Design review of an antibody Fv against ribosomal protein uL23

The starting design is an antibody Fv with no settled position on its target, the large ribosomal subunit protein uL23 from Alphaproteobacteria. All structures and binding outcomes here are in silico predictions from a model's assessment of the interface, not measurements.

Target sequence: MKKLSAYDVIVSPVITEKATLVSEANQIIFNVAPRATKTEIKAAVEQLFKVKVTAVNTLVRKGKLKTFRGRRALQSDTKKAIVTLAEGQHIDISTGL

Starting design: VH: EVQLVQSGAEVKKPGASVKVSCKASGYSFTFGIFHWVRQAPGQGLEWIGGILVFFGYTFYRRKFQGRVTMTADTSTSTVYMELSSLRSEDTAVYYCAREGYETGDAFAYWGQGTLVTVSS VL: DVQVTQSPSSLSASVGDRVTITCRSSQSIDPFFPGNSLSWYLHKPGKAPQLLIYEISNRASGVPDRFSGSGSGTDFTLTISSLQPEDFATYYCQQSYGKSVTFGQGTKVEIK

Backbone model:
């Protein structure tokens, strides 16, 4: 009950020039739920894409603290995961369709 | 209940393309993994490839790489398989199938099949 | 590519017989590897295939308990303990190995 489903963990693939360079190193980048752990991200990617993951590195962009009418509000954090695949594994996500 | 309903039979000439549809009803189309399997006359089942709908992620058997395209339309809950450069040996019944949530990688749900005949 | 070989290619049997079909894969099944599993299907002419067994030994919903699956490594078996008239069909094993799927060539079970 406490585990996120794989679709709650993996939000979307990241398709940028930087992500393209990382794919040559057998890595792929996903936008993930901010509360997702590396273990959950590894399991989700392995379940959804049927590949073996050897490493997960995460990058968190902290939400900005904003002040409105004397009250403070925190914008949502965002999280990216750099997922390294085992040798011979790959995920080819089509960007042109 | 998950149900898969495929488009009707097709007759094509060599060199043409065919696009078979598979309309899903029931829960979780967007979170589905769909597969295409064919059976030529007198032959066994042959896997063609699949699609993870949510990400538009496709994976094809190497034999069909370059000739097959699989797509999904979430607005109509329909997956498609397009096979190009048809040959007579592509004559077969084409099935769509869906993985089940509790059955792992197994294909729990199947369409009724679509006969594609390639003849001159 | 993973190769999957069934034996026998066909067999004749009578109602009530115990039937055993084997499936041998070129790649070992490791249940802890993602997308690595073996399943069994029944297929009758003019009908869609039907899932019988998933993950080596689990019966799919609605499948009678006369069907059982077993095996490990590269060798797997489907057993029908007491063949019924509706069981005359072609049976396929299927190995998933990562993103690849391979069916065996099929075993036709015919009435004697």
């Amino acid at each position: 009950m406490k585990k996120l489903s794989a679709y709650d963990v993996i939000v979307s693939p990241v398709i940028t020039e930087k992500a393209t360079l990382v794919s040559e190193a057998n890595q792929i980048i996903f936008n993930v739920a901010p509360r997702a752990t590396k273990t959950e991200i590894k399991a989700a990617v392995e379940q959804l894409f049927k590949v073996k993951v050897t490493a997960v590195n995460t990058l968190v962009r902290k939400g900005k603290l904003k002040t409105f009418r004397g009250r403070r509000a925190l914008q949502s954090d965002t999280k990216k995961a750099i997922v390294t695949l085992a040798e011979g594994q790959h995920i080819d996500i089509s960007t042109g369709l | 209940e998950v149900q898969l309903v495929q488009s009707g039979a097709e007759v094509k000439k060599p060199g043409a393309s065919v696009k078979v549809s598979c309309k899903a009803s029931g829960y979780s189309f967007t979170f589905g993994i769909f597969h295409w399997v064919r059976q030529a006359p007198g032959q066994g089942l042959e896997w063609i490839g699949g699609i993870l709908v949510f990400f538009g992620y496709t994976f094809y058997r190497r034999k069909f790489q370059g000739r097959v395209t699989m797509t999904a339309d979430t607005s109509t809950s329909t997956v498609y398989m397009e096979l190009s450069s048809l040959r007579s040996e592509d004559t077969a019944v084409y099935y769509c199938a869906r993985e089940g949530y509790e059955t792992g990688d197994a294909f729990a749900y199947w369409g009724q099949g679509t006969l594609v005949t390639v003849s001159s | 590519d993973v190769q999957v070989t069934q034996s026998p290619s066909s067999l004749s049997a009578s109602v009530g017989d115990r039937v055993t079909i084997t499936c041998r894969s070129s790649q070992s099944i490791d249940p802890f590897f993602p997308g690595n599993s073996l399943s069994w299907y029944l297929h009758k002419p003019g009908k869609a295939p039907q899932l019988l067994i998933y993950e080596i030994s689990n019966r799919a919903s609605g499948v009678p308990d006369r069907f059982s699956g077993s095996g490990s490594g590269t060798d797997f078996t489907l057993t029908i303990s007491s063949l019924q008239p509706e069981d005359f069909a072609t049976y396929y094993c299927q190995q998933s190995y990562g993103k690849s799927v391979t069916f065996g060539q099929g075993t036709k079970v015919e009435i004697k």

Binder residues carry the label VH or VL, and numbering runs sequentially along each chain instead of following an antibody scheme. Each step is made on the parent sequence, meaning the best design up to that point, and is compared with it.

Step 1, VH D105Q in CDR-H3, is predicted to destabilize the complex. The mutation exchanges a short, negatively charged side chain for a longer neutral amide, which can form hydrogen bonds but no salt bridge. The charge may be useful here, although neither version is placed reliably enough to identify a partner on the target. VH D105 stays.

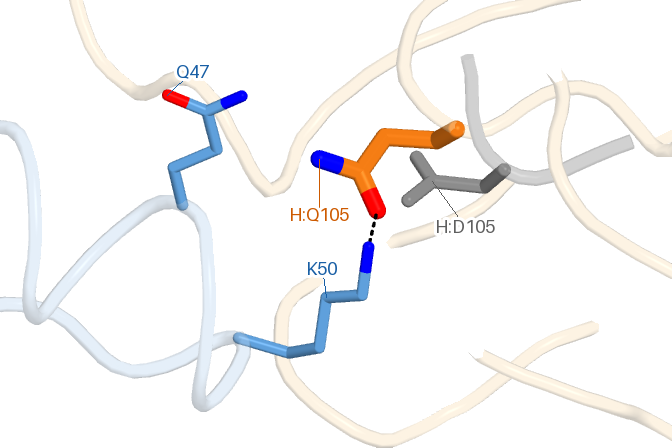
VH D105Q is shown with the old side chain in gray, the new one in orange, and target Q47 and K50 in blue. Only one of the repeated predictions is pictured each time, with dashes for its possible hydrogen bonds; only those that persist from model to model count as bonds in the text.

Step 2 makes VH F55I in CDR-H2, and predicted affinity is lower. Isoleucine keeps the position hydrophobic but replaces a broad, flat ring with a smaller side chain that branches next to the backbone. There are no dependable contacts to compare, so the result only suggests that size or shape matters beyond hydrophobicity.

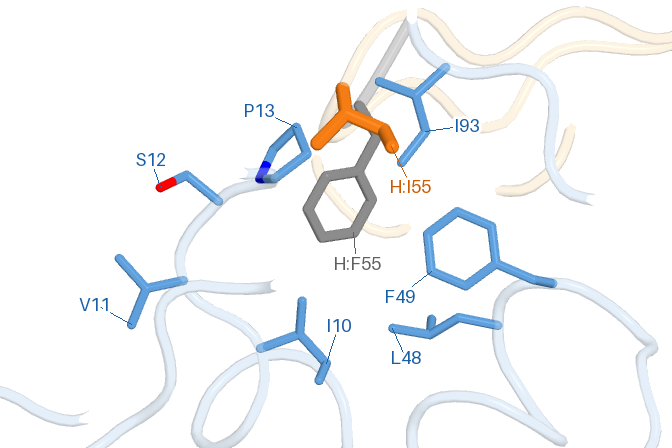
VH F55I is shown with target I10, V11, S12, P13, L48, F49 and I93.

Step 3 combines VH F31L + VH F54W and leaves predicted affinity about the same. The CDR-H1 position loses its ring while the CDR-H2 position gains a larger one, and the placement of the Fv remains uncertain. Both mutations could be neutral, or their effects could cancel. Neither is carried forward.

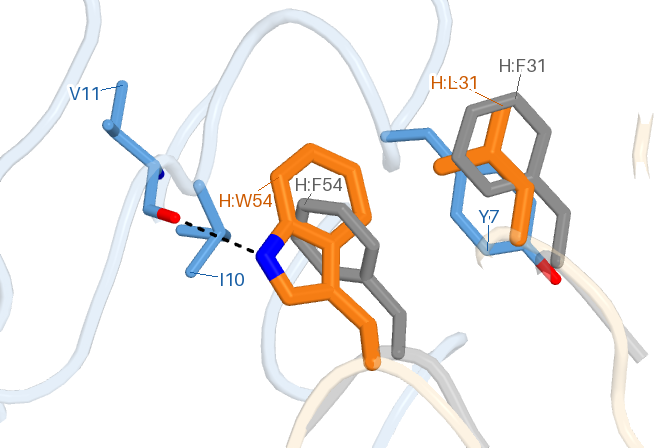
VH F31L + VH F54W is shown with target Y7, I10 and V11.

In step 4, VL P34R in CDR-L1 is expected to reduce affinity. Proline restricts the backbone of a loop, whereas arginine allows more freedom and adds a long, positively charged side chain. Either difference could be responsible, and the structures are too uncertain to separate them. The proline is kept.

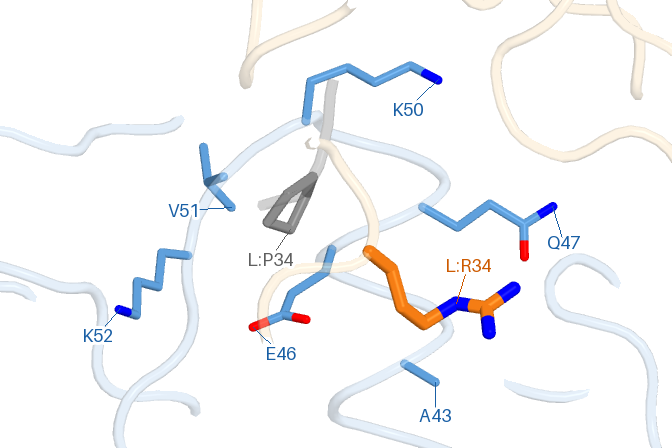
VL P34R is shown with target A43, E46, Q47, K50, V51 and K52.

Step 5, VH Y57R in CDR-H2, is predicted to destabilize the complex. Tyrosine offers a rigid ring for packing and a hydroxyl for hydrogen bonding, while arginine is flexible and charged. With no trustworthy binding arrangement before or after, the loss cannot be traced to a particular contact.

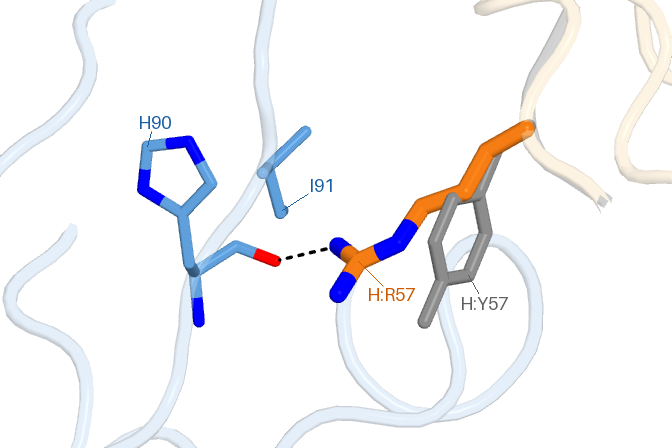
VH Y57R is shown with target H90 and I91, with the old binder superimposed on the new pose.

Step 6 introduces VH E99Y at the base of CDR-H3, and predicted affinity is lower. An acidic side chain gives way to a bulky neutral one. As in step 1, removing negative charge from this loop is unfavorable, which could point to a positive partner on the target. Crowding is also possible, since the interface is still undefined.

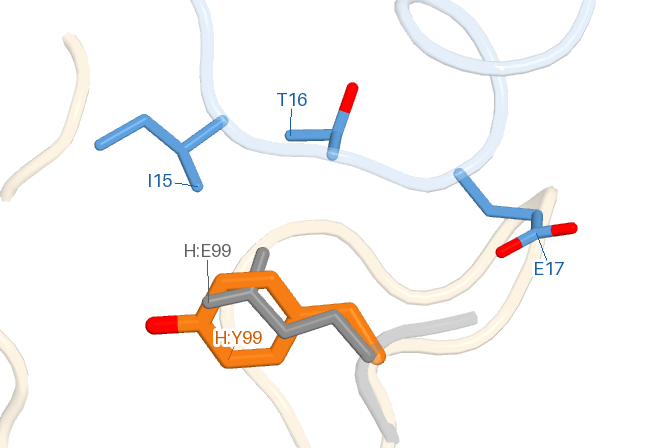
VH E99Y is shown with target I15, T16 and E17, with the old binder overlaid on the new pose.

Step 7, VH F55V, is expected to reduce affinity. Valine is branched like isoleucine and shorter still. The Fv again lacks a clear position, but this step and step 2 together suggest that a compact aliphatic side chain cannot supply the reach or surface of the phenyl ring.

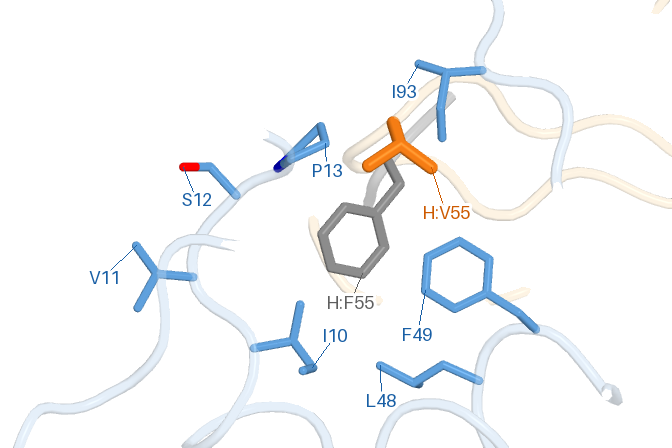
VH F55V is shown with target I10 through P13, L48, F49 and I93.

With VH Y57I in step 8, predicted affinity is lower. Unlike arginine, isoleucine adds no charge, so an unwanted positive charge cannot account for both results at this position. What both replacements lack is the ring and its hydroxyl. That is a plausible cause, though no reliable contacts are available to check it.

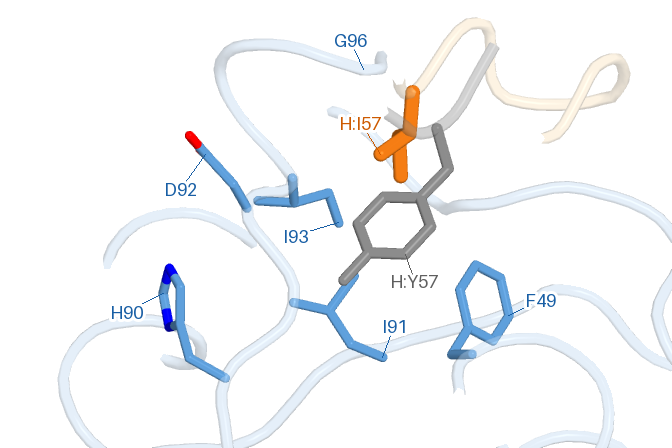
VH Y57I is shown with target F49, H90, I91, D92, I93 and G96.

Step 9, VH Y57F + VL F33D, is predicted to destabilize the complex. The VH mutation removes only the hydroxyl, while the VL mutation replaces a hydrophobic ring in CDR-L1 with a small acid. The binding geometry remains unresolved, and the loss cannot be assigned to either mutation alone. The starting design is still the parent sequence.

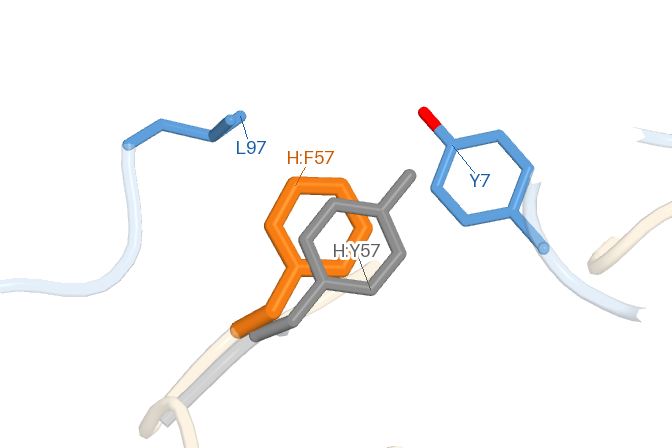
VH Y57F is shown with target Y7 and L97, with the old binder superimposed on the new pose.

Step 10 makes VL G35S in CDR-L1, and predicted affinity is far higher. The Fv now takes a well-defined position, in which VL S35 hydrogen bonds to the backbone of target E46 and rests against target K50, where a helix gives way to a loop. Glycine has no side chain and leaves the backbone very flexible. Serine probably helps both by steadying CDR-L1 and by offering a small polar group that fits beside the end of the helix.

The rest of the interface can now be read as well. VH F55 lies across a largely hydrophobic patch, and VH F31, L52 and F54 gather around target Y7. This variant becomes the parent sequence.

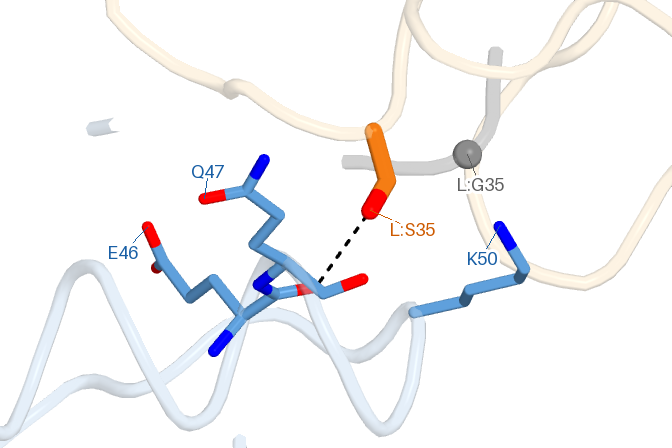
VL G35S is shown with target E46, Q47 and K50.

In step 11, VH G104F in CDR-H3 is expected to reduce affinity. The glycine makes a backbone hydrogen bond to target K3. The phenylalanine gives that up and lies against target A6, Y7, Q47 and L48, while VH I33 gains contact with target L48. Elsewhere, VH F31 loses target L4, and VH L52 and F54 lose their packing against target Y7. The new ring finds a surface, but in this background it seems to cost its neighbors more than it adds. The parent sequence is unchanged.

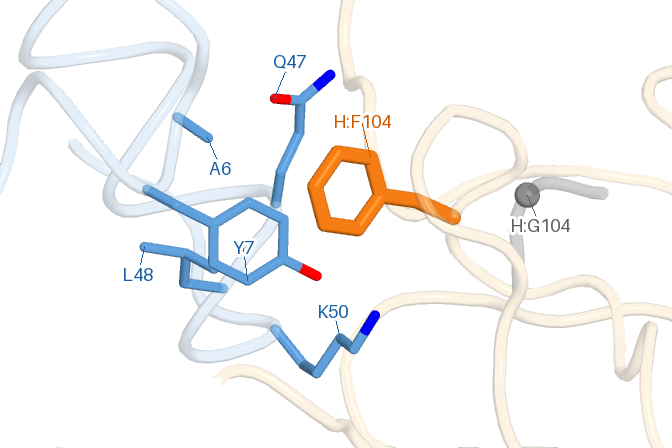
VH G104F is shown with target A6, Y7, Q47, L48 and K50.

Step 12, VH F55L, is predicted to destabilize the complex severely. In the parent sequence, the ring spans target Y7, I10, S12, P13 and F49, linking a short strand with the neighboring helices. With leucine, the whole Fv can no longer be placed with confidence. Isoleucine, valine and leucine all fall short here, which suggests that this patch needs the broad, flat face of an aromatic ring. VH F55 stays.

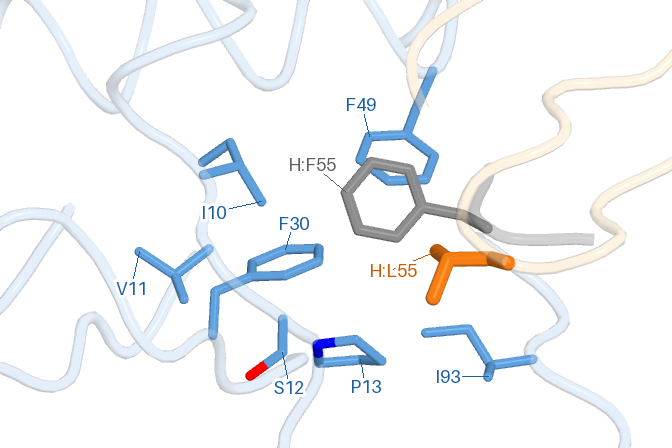
VH F55L is shown with target I10, V11, S12, P13, F30, F49 and I93.

Step 13 combines VH F31K + VH G104F and is expected to enhance affinity. VH F31 touches target L4 and Y7 and makes a backbone hydrogen bond to the latter. The lysine keeps only the packing against target Y7, and adds a salt bridge to target D8. Its hydrocarbon stem and charged tip suit a spot where an aromatic residue adjoins an acid. VH F104 again trades the bond to target K3 for contact with target A6, Y7, Q47 and L48. VH Y101 now packs against and hydrogen bonds to target S5, and VH I33 moves from target K50 to L48, while VH L52 and F54 again lose target Y7.

Since VH G104F alone is unfavorable in step 11, the lysine evidently helps when that ring is present. VH F31K is not tested alone, so it is unclear whether the ring contributes or is merely tolerated. Both mutations enter the parent sequence.

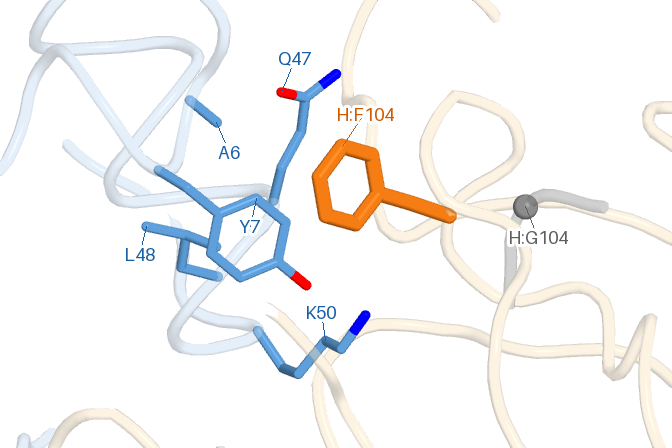
VH G104F, one mutation of the pair, is shown with target A6, Y7, Q47, L48 and K50.

With VH F104S + VL G98N in step 14, predicted affinity is lower. The serine only grazes target Q47 and K50, giving up the packing of the ring. In CDR-L3, the glycine has marginal contact with target K50, while the asparagine meets target Q89 and hydrogen bonds to it. VH L52 and F54 regain target Y7, but the salt bridge from VH K31 to target D8 disappears, as do the contact of VH I33 with target L48 and the hydrogen bond from VH Y57 to the backbone of target F49. These losses plausibly outweigh the gains, though neither mutation can be blamed alone. Both are dropped.

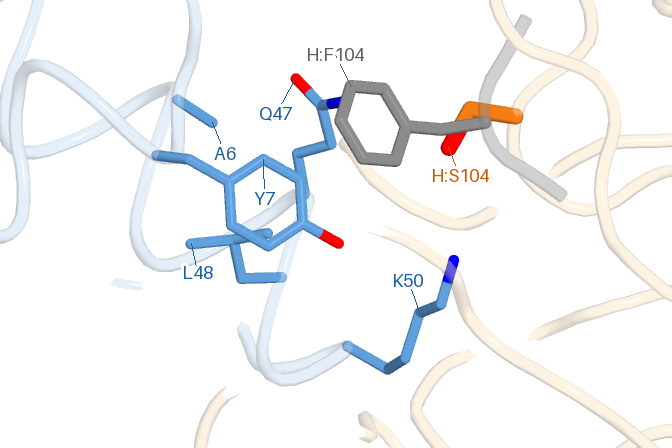
VH F104S is shown with target A6, Y7, Q47, L48 and K50.

Step 15, VH I33P in CDR-H1, is expected to reduce affinity sharply. The isoleucine sits against target L48, whereas the proline just brushes target Y7. VH K31 loses its salt bridge to target D8, VH F55 loses target S12, and VH Y101 no longer packs against target S5. Target Y7 gains a backbone hydrogen bond from VH G32 and contact with VH L52 and F54, which apparently does not compensate. Changes this widespread suggest that proline reshapes the loop as well as removing a hydrophobic contact. The isoleucine is retained.

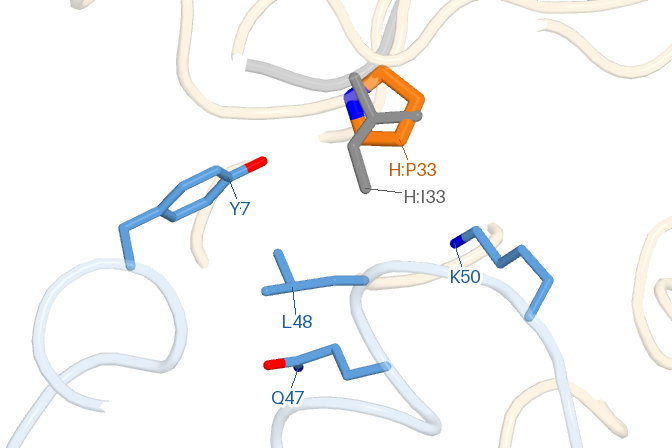
VH I33P is shown with target Y7, Q47, L48 and K50.

Step 16, VH F54Q in CDR-H2, is predicted to stabilize the complex. In the parent sequence, this phenylalanine makes only glancing contact with target I10 and V11. Glutamine instead hydrogen bonds to the backbone of target Y7 and I10, and VH L52 recovers its packing against target Y7. The likely explanation is that the target presents exposed backbone here, which an amide can engage and a phenyl ring cannot. The mutation joins the parent sequence.

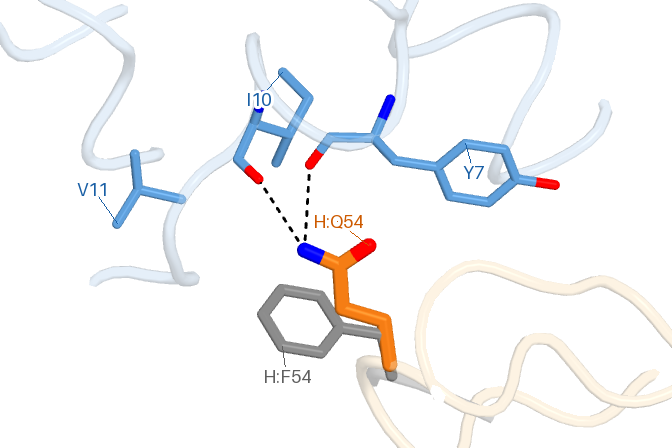
VH F54Q is shown with target Y7, I10 and V11.

Step 17 makes VH K31R, and predicted affinity is essentially unchanged. Arginine preserves both the packing against target Y7 and the salt bridge to target D8. It adds a hydrogen bond to target S5, while VH L52 loses contact with target Y7. Either long, basic side chain appears able to fill this role, and the lysine is kept.

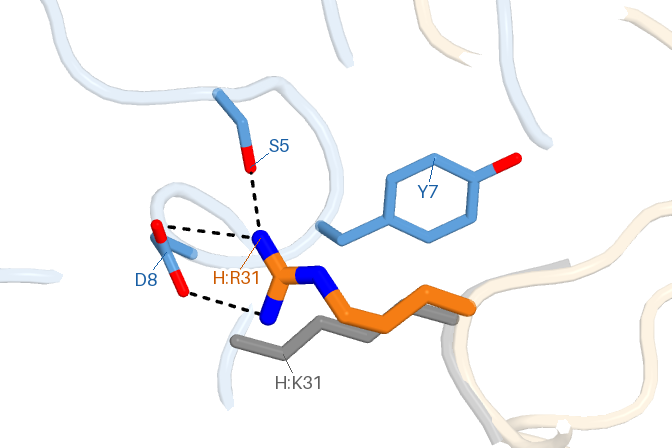
VH K31R is shown with target S5, Y7 and D8.

The best design overall is the variant from step 16, carrying VH F31K + VH F54Q + VH G104F + VL G35S. Its predicted affinity is far higher than that of the starting design, and its interface is modelled with confidence.

Final design: VH: EVQLVQSGAEVKKPGASVKVSCKASGYSFTKGIFHWVRQAPGQGLEWIGGILVQFGYTFYRRKFQGRVTMTADTSTSTVYMELSSLRSEDTAVYYCAREGYETFDAFAYWGQGTLVTVSS VL: DVQVTQSPSSLSASVGDRVTITCRSSQSIDPFFPSNSLSWYLHKPGKAPQLLIYEISNRASGVPDRFSGSGSGTDFTLTISSLQPEDFATYYCQQSYGKSVTFGQGTKVEIK

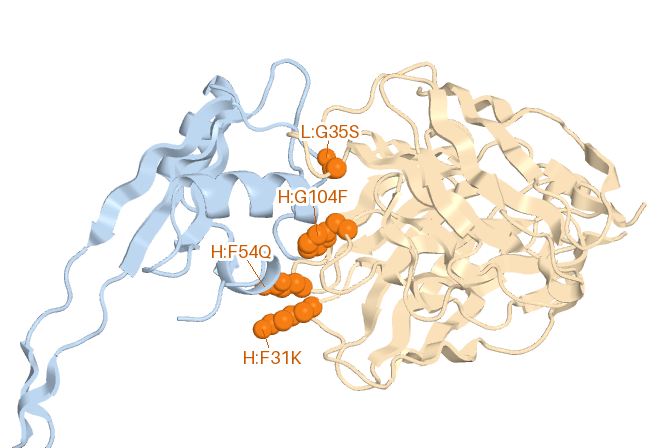
The whole final complex is shown with the target in pale blue, the binder in pale orange, and the side chains that differ from the start as orange spheres.

Against this target, the predictions favor a hydrophobic center bordered by well-matched polar groups. The clearest preference is for phenylalanine at VH 55, covering target I10 through P13 and F49. Tyrosine is favored at VH 57, where it lies against target F49 and I91 and hydrogen bonds to the backbone of the former. VH I33, L52 and F104 cover target Y7 and L48, although VH F104 is favored only in the company of a basic residue at VH 31.

Around that center, the predictions favor lysine or arginine at VH 31 for target D8, glutamine at VH 54 for the backbone of target Y7 and I10, and serine at VL 35, the single mutation with a large predicted gain. In the final complex that serine retains its contact with target K50, though its earlier hydrogen bond is no longer seen. Target K50 also forms salt bridges with VH E99 and D105, a likely reason to keep both acidic, and is flanked by VH F59 and VL K99. Nearby, VL P34 meets target E46 and Q47, and VL F33 meets target V51 and K52.

The changes to avoid, on these predictions, are aliphatic replacements at VH 55, proline at VH 33, loss of the tyrosine at VH 57, removal of either acid at VH 99 or VH 105, arginine at VL 34, and a return to glycine at VL 35.